Designing a minibinder against HxlR from Myroides odoratus

The target is the helix-turn-helix transcriptional activator HxlR from Myroides odoratus. The site is a short helix, its flanking loops and the start of the next helix, together with a nearby loop and strand. The binder is a helical miniprotein of 87 residues.

Target sequence: MTRTMATIGTKWKPIIIYAIGIKTLRFGEIFARVEIISKKVLTQQLKELAEDEIVTRTEYNEIPLRVEYKLTEKGIELLKILNQLTLWNQKYNGEGYKQEE

Starting binder sequence: SLRAIAREFARVALEVVRDDPRQRRIIRDFVRGIEDDDENRESYQLLIDFIDYMIDFVRRNYSPAYARRAVRRFERIRRRAVAAAAQ

Folding the sequences together gives this model.
């Protein structure tokens, strides 16, 4: 449990994973989808998700620099587990948290 | 400067998105985050990414004529940000 919580243990990481989903998004798109997160916190969370290989950060050598984020295969498996938690919560507590795809 | 460009962008974006409280909050929160940043290439890159997000947003959510006018204003600010990032 402790190691699992180290991977997803902030409220932000599951929310970011849901916000990305199967999409390829830039920082501004993620920021707008997550909403109430600060820019500084989102920057740090994306760094940690990339270090844990849940998210791929791709830089394109362009001017200005373009950076995109996408879930890895590991991240998509985690998203499926998170979906099961959402369904469990909905079953016993009414409507759960919903994310746009 | 980064702060000056971000403030100009916020002013224009909030004029464009007068009818969407959720989007206005997102704009204010982003600019606040930029104003707390050091002046560096990463911060300029994040500002430019957000400007591009707003361009796509207005194209999706407003009439083509209104969106074109808004995008012209955003592109001018974007060019300032790109030029500033290169220095």
């Amino acid at each position: 449990m402790t190691r699992t919580m180290a991977t997803i243990g902030t409220k932000w990481k599951p929310i970011i994973i849901y916000a990305i989903g199967i999409k390829t998004l830039r920082f501004g798109e993620i920021f707008a989808r997550v909403e109430i997160i600060s820019k500084k916190v989102l920057t740090q969370q994306l760094k940690e998700l990339a270090e844990d290989e849940i998210v791929t950060r791709t830089e394109y050598n362009e001017i200005p620099l373009r950076v995109e984020y996408k879930l890895t295969e590991k991240g998509i498996e985690l998203l499926k587990i998170l979906n099961q938690l959402t369904l469990w919560n909905q079953k016993y507590n009414g409507e759960g948290y919903k994310q746009e795809e | 400067s980064l702060r000056a460009i971000a403030r100009e962008f916020a002013r224009v974006a909030l004029e464009v998105v007068r009818d969407d409280p959720r989007q206005r909050r997102i704009i204010r929160d982003f600019v606040r985050g930029i104003e707390d940043d050091d002046e560096n290439r990463e911060s300029y890159q994040l500002l430019i990414d957000f400007i591009d997000y707003m361009i796509d947003f207005v194209r999706r959510n407003y009439s083509p004529a209104y969106a074109r006018r808004a995008v012209r204003r955003f592109e001018r600010i974007r060019r300032r940000a790109v030029a500033a990032a290169a220095q």

All complexes here are models, and every binding outcome is a prediction drawn from them rather than a measurement.

The target presents a nonpolar patch at Phe27, Gly28, Phe31 and Ala32, bordered by charged Arg26, Glu29, Glu35 and Lys39. Pro64, Leu65 and Val67 lie to one side. The binder meets this surface with its second, third and fourth helices. Each step mutates the binder and is compared with the incumbent, the best design so far, which is initially the starting sequence.

Step 1 is Arg22Ala + Asp49Ser. Binder Arg22, in the second helix, forms a salt bridge with target Glu35, and Asp49, in the third, forms one with target Arg26. The variant is predicted to bind far worse, and the incumbent stays. The model finds no reliable placement for it. Losing both charge pairs is a likely cause, though their shares cannot be separated.

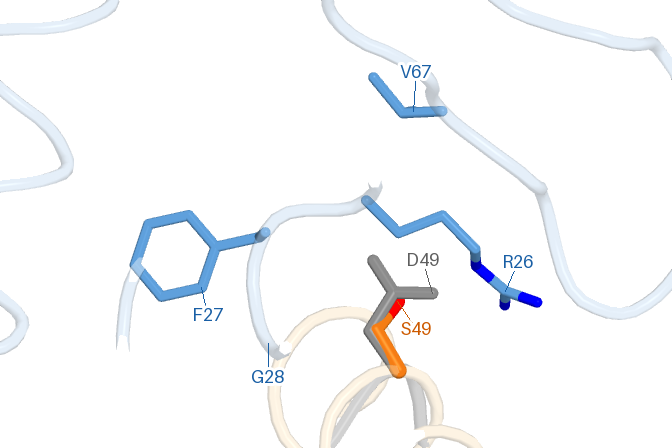
Asp49Ser, overlaid on the earlier design's pose near target Arg26, Phe27, Gly28 and Val67, with the old side chain gray, the new one orange and target residues blue. Dashes in these pictures mark polar contacts in a single prediction; the text counts only contacts that most of the models share.

Step 2 is Tyr53Leu. The tyrosine, in the binder's third helix, lies against target Gly28, Glu29 and Ala32. The mutation is computed to be strongly unfavorable and is dropped. No dependable complex emerges. Glycine and alanine leave a shallow surface that a flat ring can cover, and branched leucine probably fits it poorly.

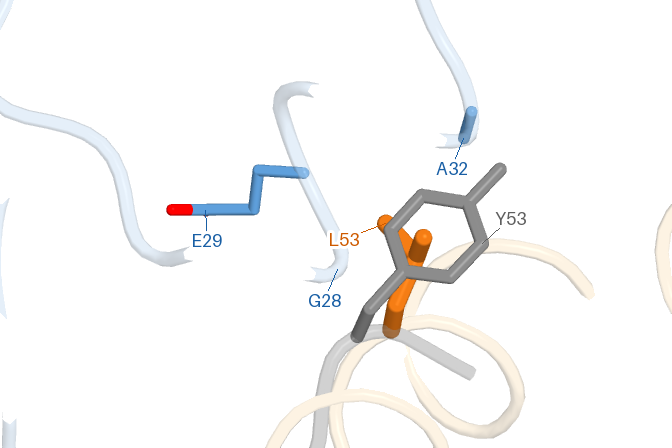
Tyr53Leu beside target Gly28, Glu29 and Ala32.

Step 3 combines Glu42Lys + Tyr53Val. Binder Glu42, in the third helix, only grazes target Thr43, while Tyr53 covers Gly28, Glu29 and Ala32. Predicted binding is much worse, so neither mutation is kept. The binder's position becomes uncertain. Valine is even shorter than leucine and may be enough to explain this, but the charge reversal is not tested alone.

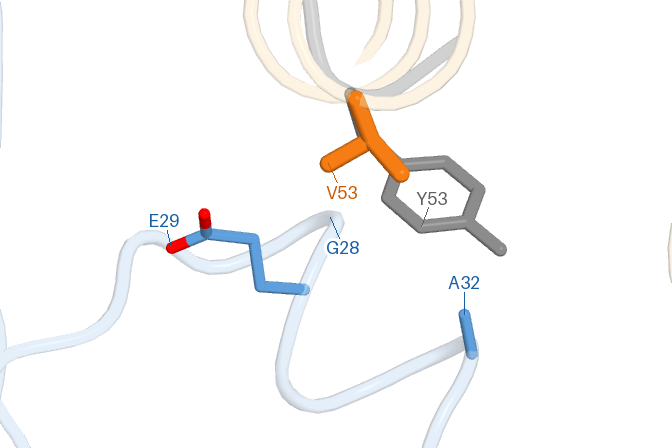
Tyr53Val, overlaid on the earlier design's pose, with target Gly28, Glu29 and Ala32.

Step 4 is Phe30Ile + Leu46Ile. From the binder's second helix, Phe30 touches target Phe27, Phe31 and Lys39; from the third, Leu46 touches Phe27 and Lys39. The pair is computed to be highly unfavorable and is discarded. The model cannot settle on a binding mode. Both positions remain hydrophobic, which suggests that shape matters too: isoleucine branches close to the backbone and may fill this space badly at either one.

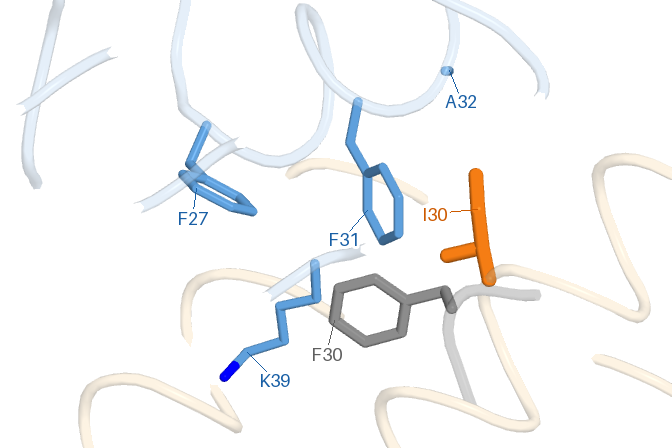
Phe30Ile with target Phe27, Phe31, Ala32 and Lys39.

Step 5 makes the single mutation Asp37Gln. This aspartate sits in the loop after the binder's second helix and pairs with target Lys39. The design is predicted to bind far worse, leaving the incumbent in place. Its docking is unresolved. Glutamine can hydrogen-bond but has no charge, so the lost salt bridge is the simplest explanation, although the loop's shape could also suffer.

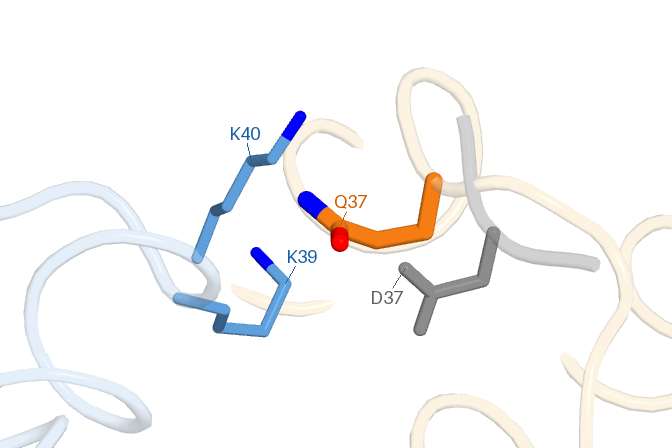
Asp37Gln near target Lys39 and Lys40.

Step 6 is Asp37Gln + Arg78Gly. Besides the aspartate that pairs with target Lys39, this replaces a fourth-helix arginine that touches target Pro64 and sits near the like charge of target Arg26. The combination is computed to be very unfavorable and is set aside. No trustworthy arrangement is found. Since Asp37Gln does this alone, the step shows only that glycine at 78 does not rescue it.

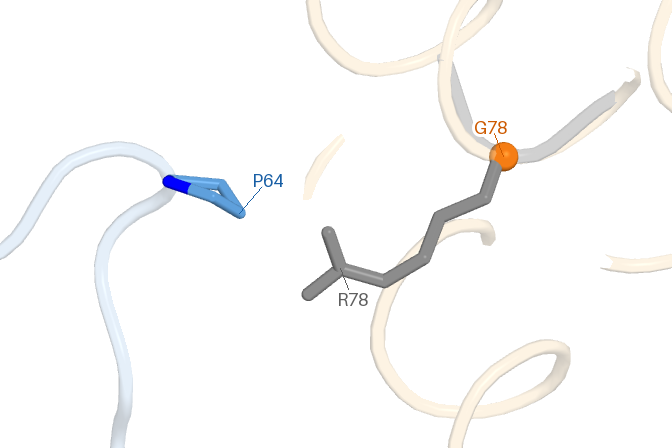
Arg78Gly, overlaid on the earlier design's pose, next to target Pro64.

Step 7 is Leu46Lys, at the binder leucine that contacts target Phe27 and Lys39. The variant is predicted to bind much worse and is not kept. The model gives it no definite seat on the target. Lysine would bring a positive charge against a nonpolar ring and close to another lysine, and both effects are probably costly.

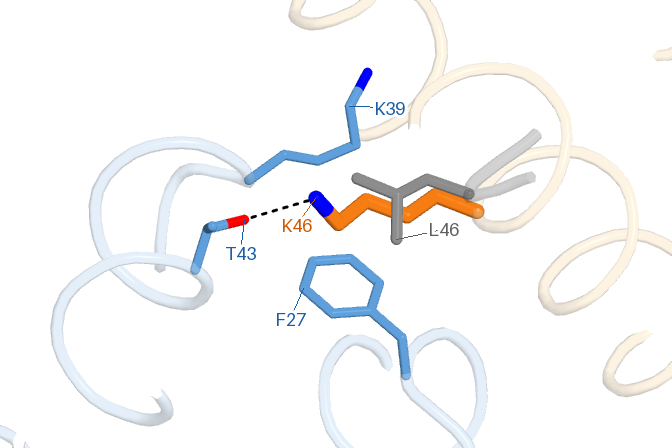
Leu46Lys with target Phe27, Lys39 and Thr43.

Step 8 pairs Tyr53Lys + Val82Glu. Binder Tyr53 rests on target Gly28, Glu29 and Ala32, and Val82, in the fourth helix, rests on target Pro64. Together they are computed to be strongly unfavorable, and the incumbent holds. The modeled complex is too uncertain to read. Lysine might have paired with Glu29, but both mutations put charge where there was a largely nonpolar contact, and either could be responsible.

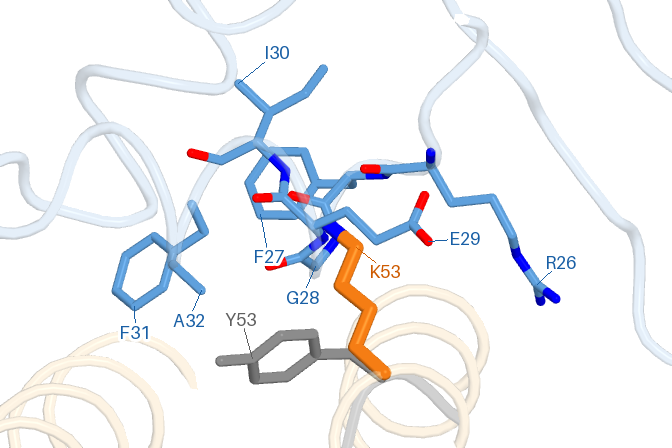
Tyr53Lys, overlaid on the earlier design's pose, with the target stretch from Arg26 to Ala32.

Step 9 is Leu46Arg, replacing the binder's contact with target Phe27 and Lys39. Predicted binding is far worse, and the mutation is dropped. Again there is no reliable docking. Arginine can stack on aromatic rings, but like lysine it is long and positive, and this position appears to need a compact, uncharged side chain.

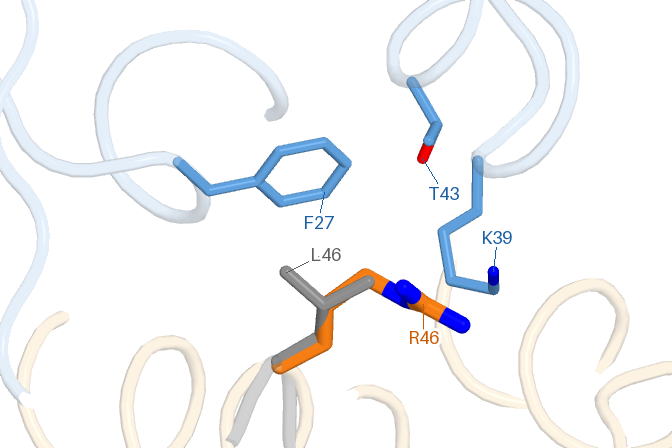
Leu46Arg with target Phe27, Lys39 and Thr43.

Step 10 is Phe30Met, at the binder ring that meets target Phe27, Phe31 and Lys39. It is computed to be unfavorable, so phenylalanine stays. The penalty is smaller than in the preceding steps, though the placement is still doubtful. Flexible methionine may fill part of the space without matching a rigid ring's fit against the target's phenylalanines.

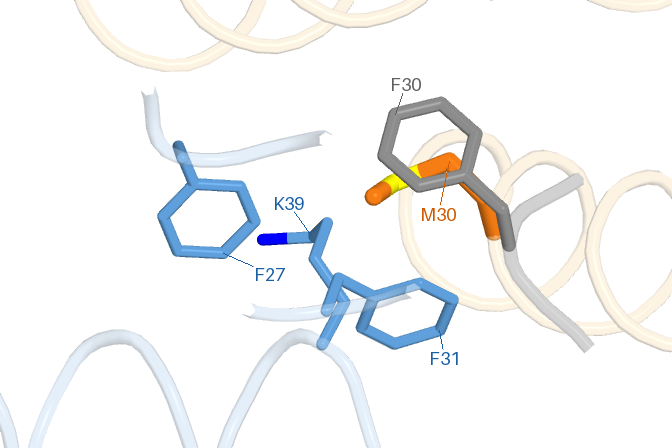
Phe30Met with target Phe27, Phe31 and Lys39.

Step 11 is Ile34Val. The isoleucine, late in the binder's second helix, leans against target Lys39. This design is predicted to bind better and becomes the incumbent. Valine keeps the same contact with one carbon fewer. It may fit more comfortably beside the lysine, but the contacts themselves do not explain the gain.

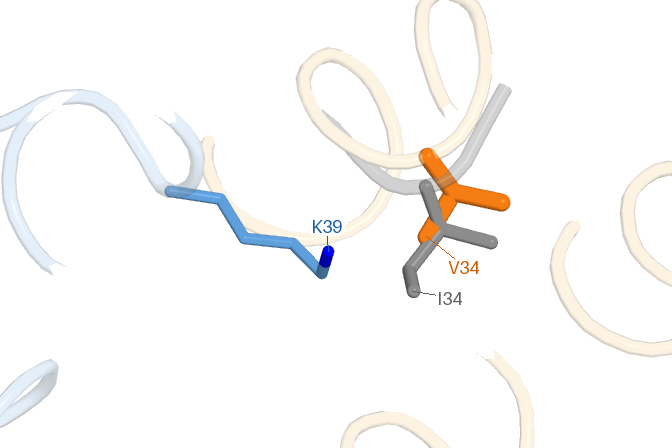
Ile34Val next to target Lys39.

Step 12 is Val34Ala + Tyr53Phe. Binder Val34 touches target Lys39, and Tyr53 covers Gly28, Glu29 and Ala32. The variant is predicted to bind worse, and neither mutation is carried forward. Phenylalanine keeps the tyrosine's contacts, alanine scarcely reaches Lys39, and binder Gln45 loses touch with target Leu65. The six-membered ring seems sufficient to preserve the binding mode; the cost could come from the missing hydroxyl, the small alanine or both.

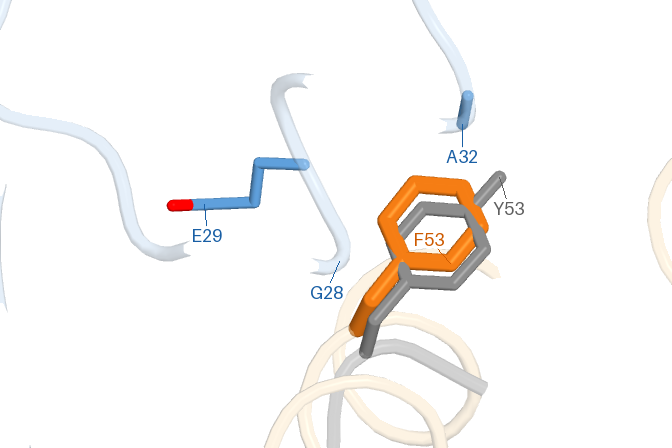
Tyr53Phe with target Gly28, Glu29 and Ala32.

Step 13 combines Arg25Asn + Tyr53Trp. Binder Arg25, in the second helix, forms a salt bridge with target Glu35, while Tyr53 lies on Gly28, Glu29 and Ala32. The pair is computed to be highly unfavorable and is discarded. The model no longer places the binder with any assurance. Tryptophan may be too bulky for the spot, but the charge pair is removed at the same time.

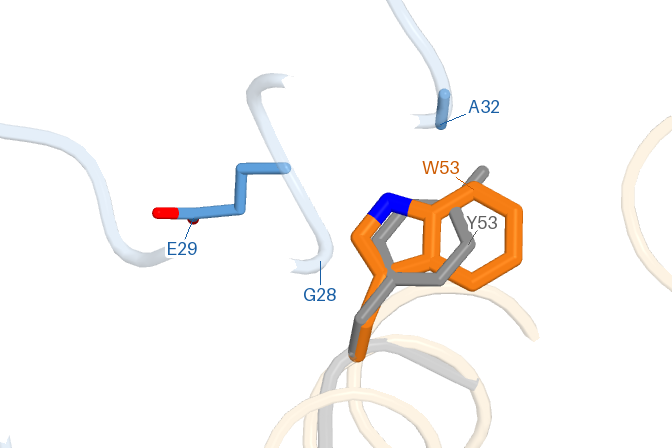
Tyr53Trp, overlaid on the earlier design's pose, with target Gly28, Glu29 and Ala32.

Step 14 is Arg78Ala. In the incumbent, this binder arginine lies against target Pro64. Predicted binding is worse, so arginine remains. Alanine makes no lasting contact with the target. Although arginine is charged, its long chain offers a surface for the proline ring, and losing that probably contributes.

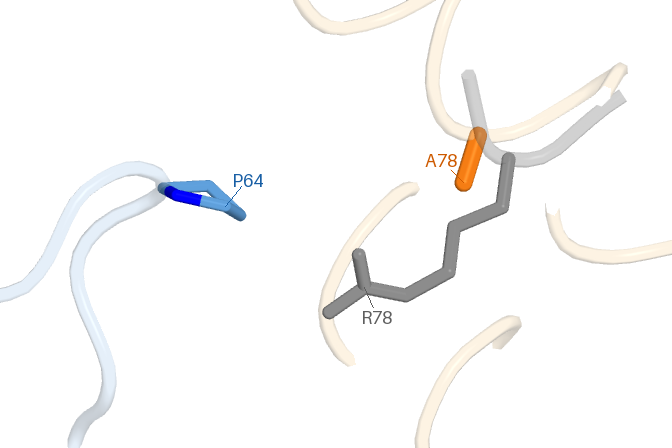
Arg78Ala near target Pro64.

Step 15 is Arg25Gln, at the binder arginine paired with target Glu35. The mutation is computed to be unfavorable and is not kept. Glutamine finds no stable partner on the target. Being shorter and neutral, it presumably cannot replace the attraction to the glutamate, a limitation asparagine would share.

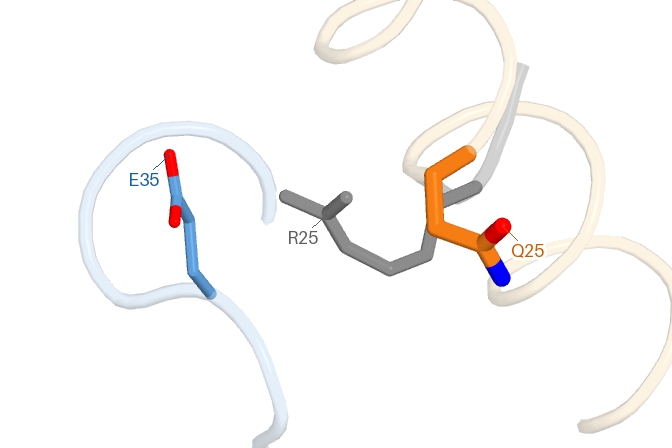
Arg25Gln near target Glu35.

Step 16 is Gln45Leu. The glutamine, in the binder's third helix, touches target Leu65 and Val67. The mutation is computed to be favorable, and the design takes over as incumbent, retaining Val34. Leucine contacts Leu65 but not Val67, and binder Asp49 gains a hydrogen bond to the backbone of target Phe27. A nonpolar partner likely suits Leu65 better than an amide does, and may help seat the helix.

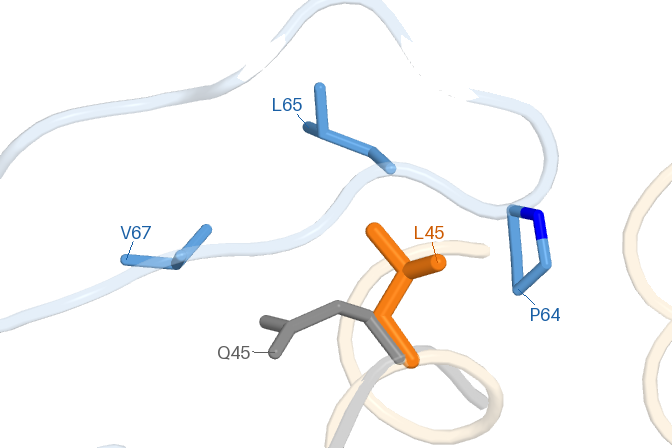
Gln45Leu with target Pro64, Leu65 and Val67.

Step 17 is Asp29Arg + Ala85Gln. Binder Asp29, in the second helix, touches target Phe31; Ala85, in the fourth, has no persistent target contact. The variant is predicted to bind better, and both mutations enter the incumbent. Arg29 hydrogen-bonds to the backbone of target Phe31 and Ile37 and lies against Phe31 and Ile36, while Gln85 just brushes Pro64. Binder Phe50 gains contact with Phe31, but the Arg25 salt bridge disappears, as do the contacts of Val34 and Leu46 with Lys39. Arginine suits exposed backbone carbonyls, which aspartate would repel. That may outweigh the losses, though neither mutation is tested alone.

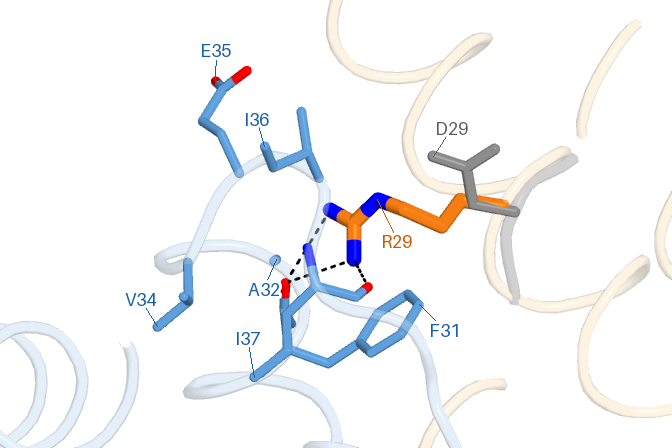
Asp29Arg with target Phe31, Ala32 and the loop from Val34 to Ile37.

Step 18 is Tyr53His, at the binder ring over target Gly28, Glu29 and Ala32. It is predicted to bind far worse, and tyrosine stays. Histidine touches the same residues, so the contacts do not account for the drop. Its smaller, more polar ring may cover the shallow surface less well.

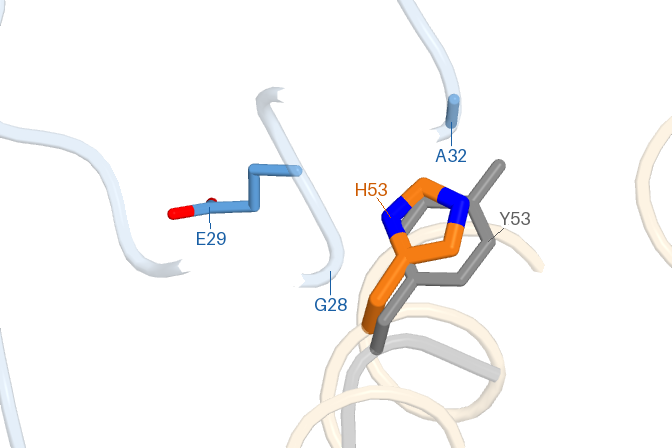
Tyr53His with target Gly28, Glu29 and Ala32.

Step 19 is Arg78Tyr, replacing the binder arginine against target Pro64. This is computed to be unfavorable, and the incumbent stands. Tyrosine still touches Pro64. Elsewhere, binder Arg29 gains contact with target Glu35 and Asp56 is no longer close to the like-charged target Glu29, but Asp49 loses its hydrogen bond to the Phe27 backbone. Touching the proline is evidently not enough; the rigid ring may shift the binder slightly.

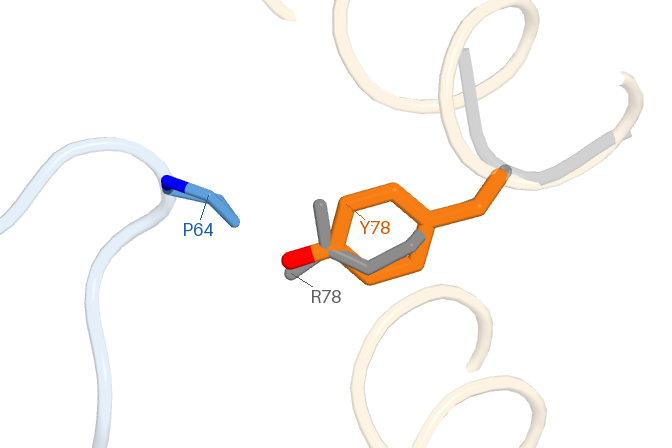
Arg78Tyr next to target Pro64.

The best design is the one from step 17, carrying Asp29Arg + Ile34Val + Gln45Leu + Ala85Gln. It is predicted to bind far better than the start, and its interface is modeled with confidence.

Final binder sequence: SLRAIAREFARVALEVVRDDPRQRRIIRRFVRGVEDDDENRESYLLLIDFIDYMIDFVRRNYSPAYARRAVRRFERIRRRAVAAQAQ

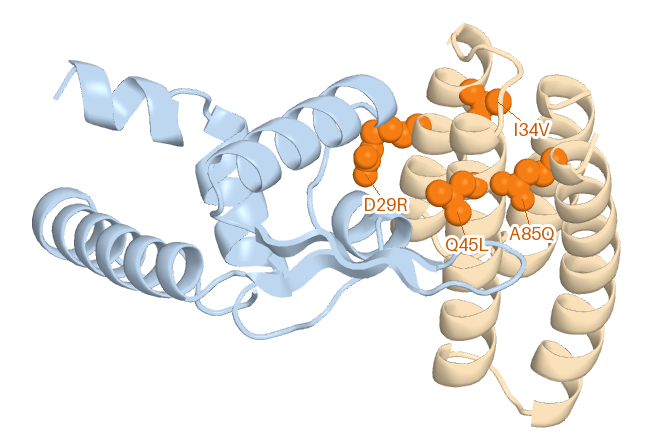
The whole final complex, with the target pale blue, the binder pale orange and side chains that differ from the start as orange spheres.

The predictions favor a closely fitted nonpolar center. Binder Ile26, Phe30, Leu46 and Phe50 gather around the target's Phe27 and Phe31, and Tyr53 covers Gly28, Glu29 and Ala32. Phenylalanine is preferred at 30, leucine at 46 and tyrosine at 53, where only phenylalanine, tried with another mutation, avoids a large predicted loss. Toward the edges, the models favor valine at 34, leucine at 45 against target Leu65, and arginine at 78, which joins Ile48 and Val82 around target Pro64.

Around that center, the favored design matches the target's charges and exposed backbone. Binder Asp37 pairs with target Lys39, Asp49 and Asp52 with Arg26, and Arg22 with Glu35, though only Asp37 is tested alone. Asp49 also hydrogen-bonds to the backbone of Phe27 and Gly28, Arg22 to that of Ala32, and Arg29 to that of Phe31 and Ile37. Arginine at 25 is favored over glutamine while it reaches Glu35, a contact the final design lacks. The predictions argue against positive charge at 46, neutralizing Asp37, and giving up the rings at 30 and 53, even for side chains that are just as hydrophobic.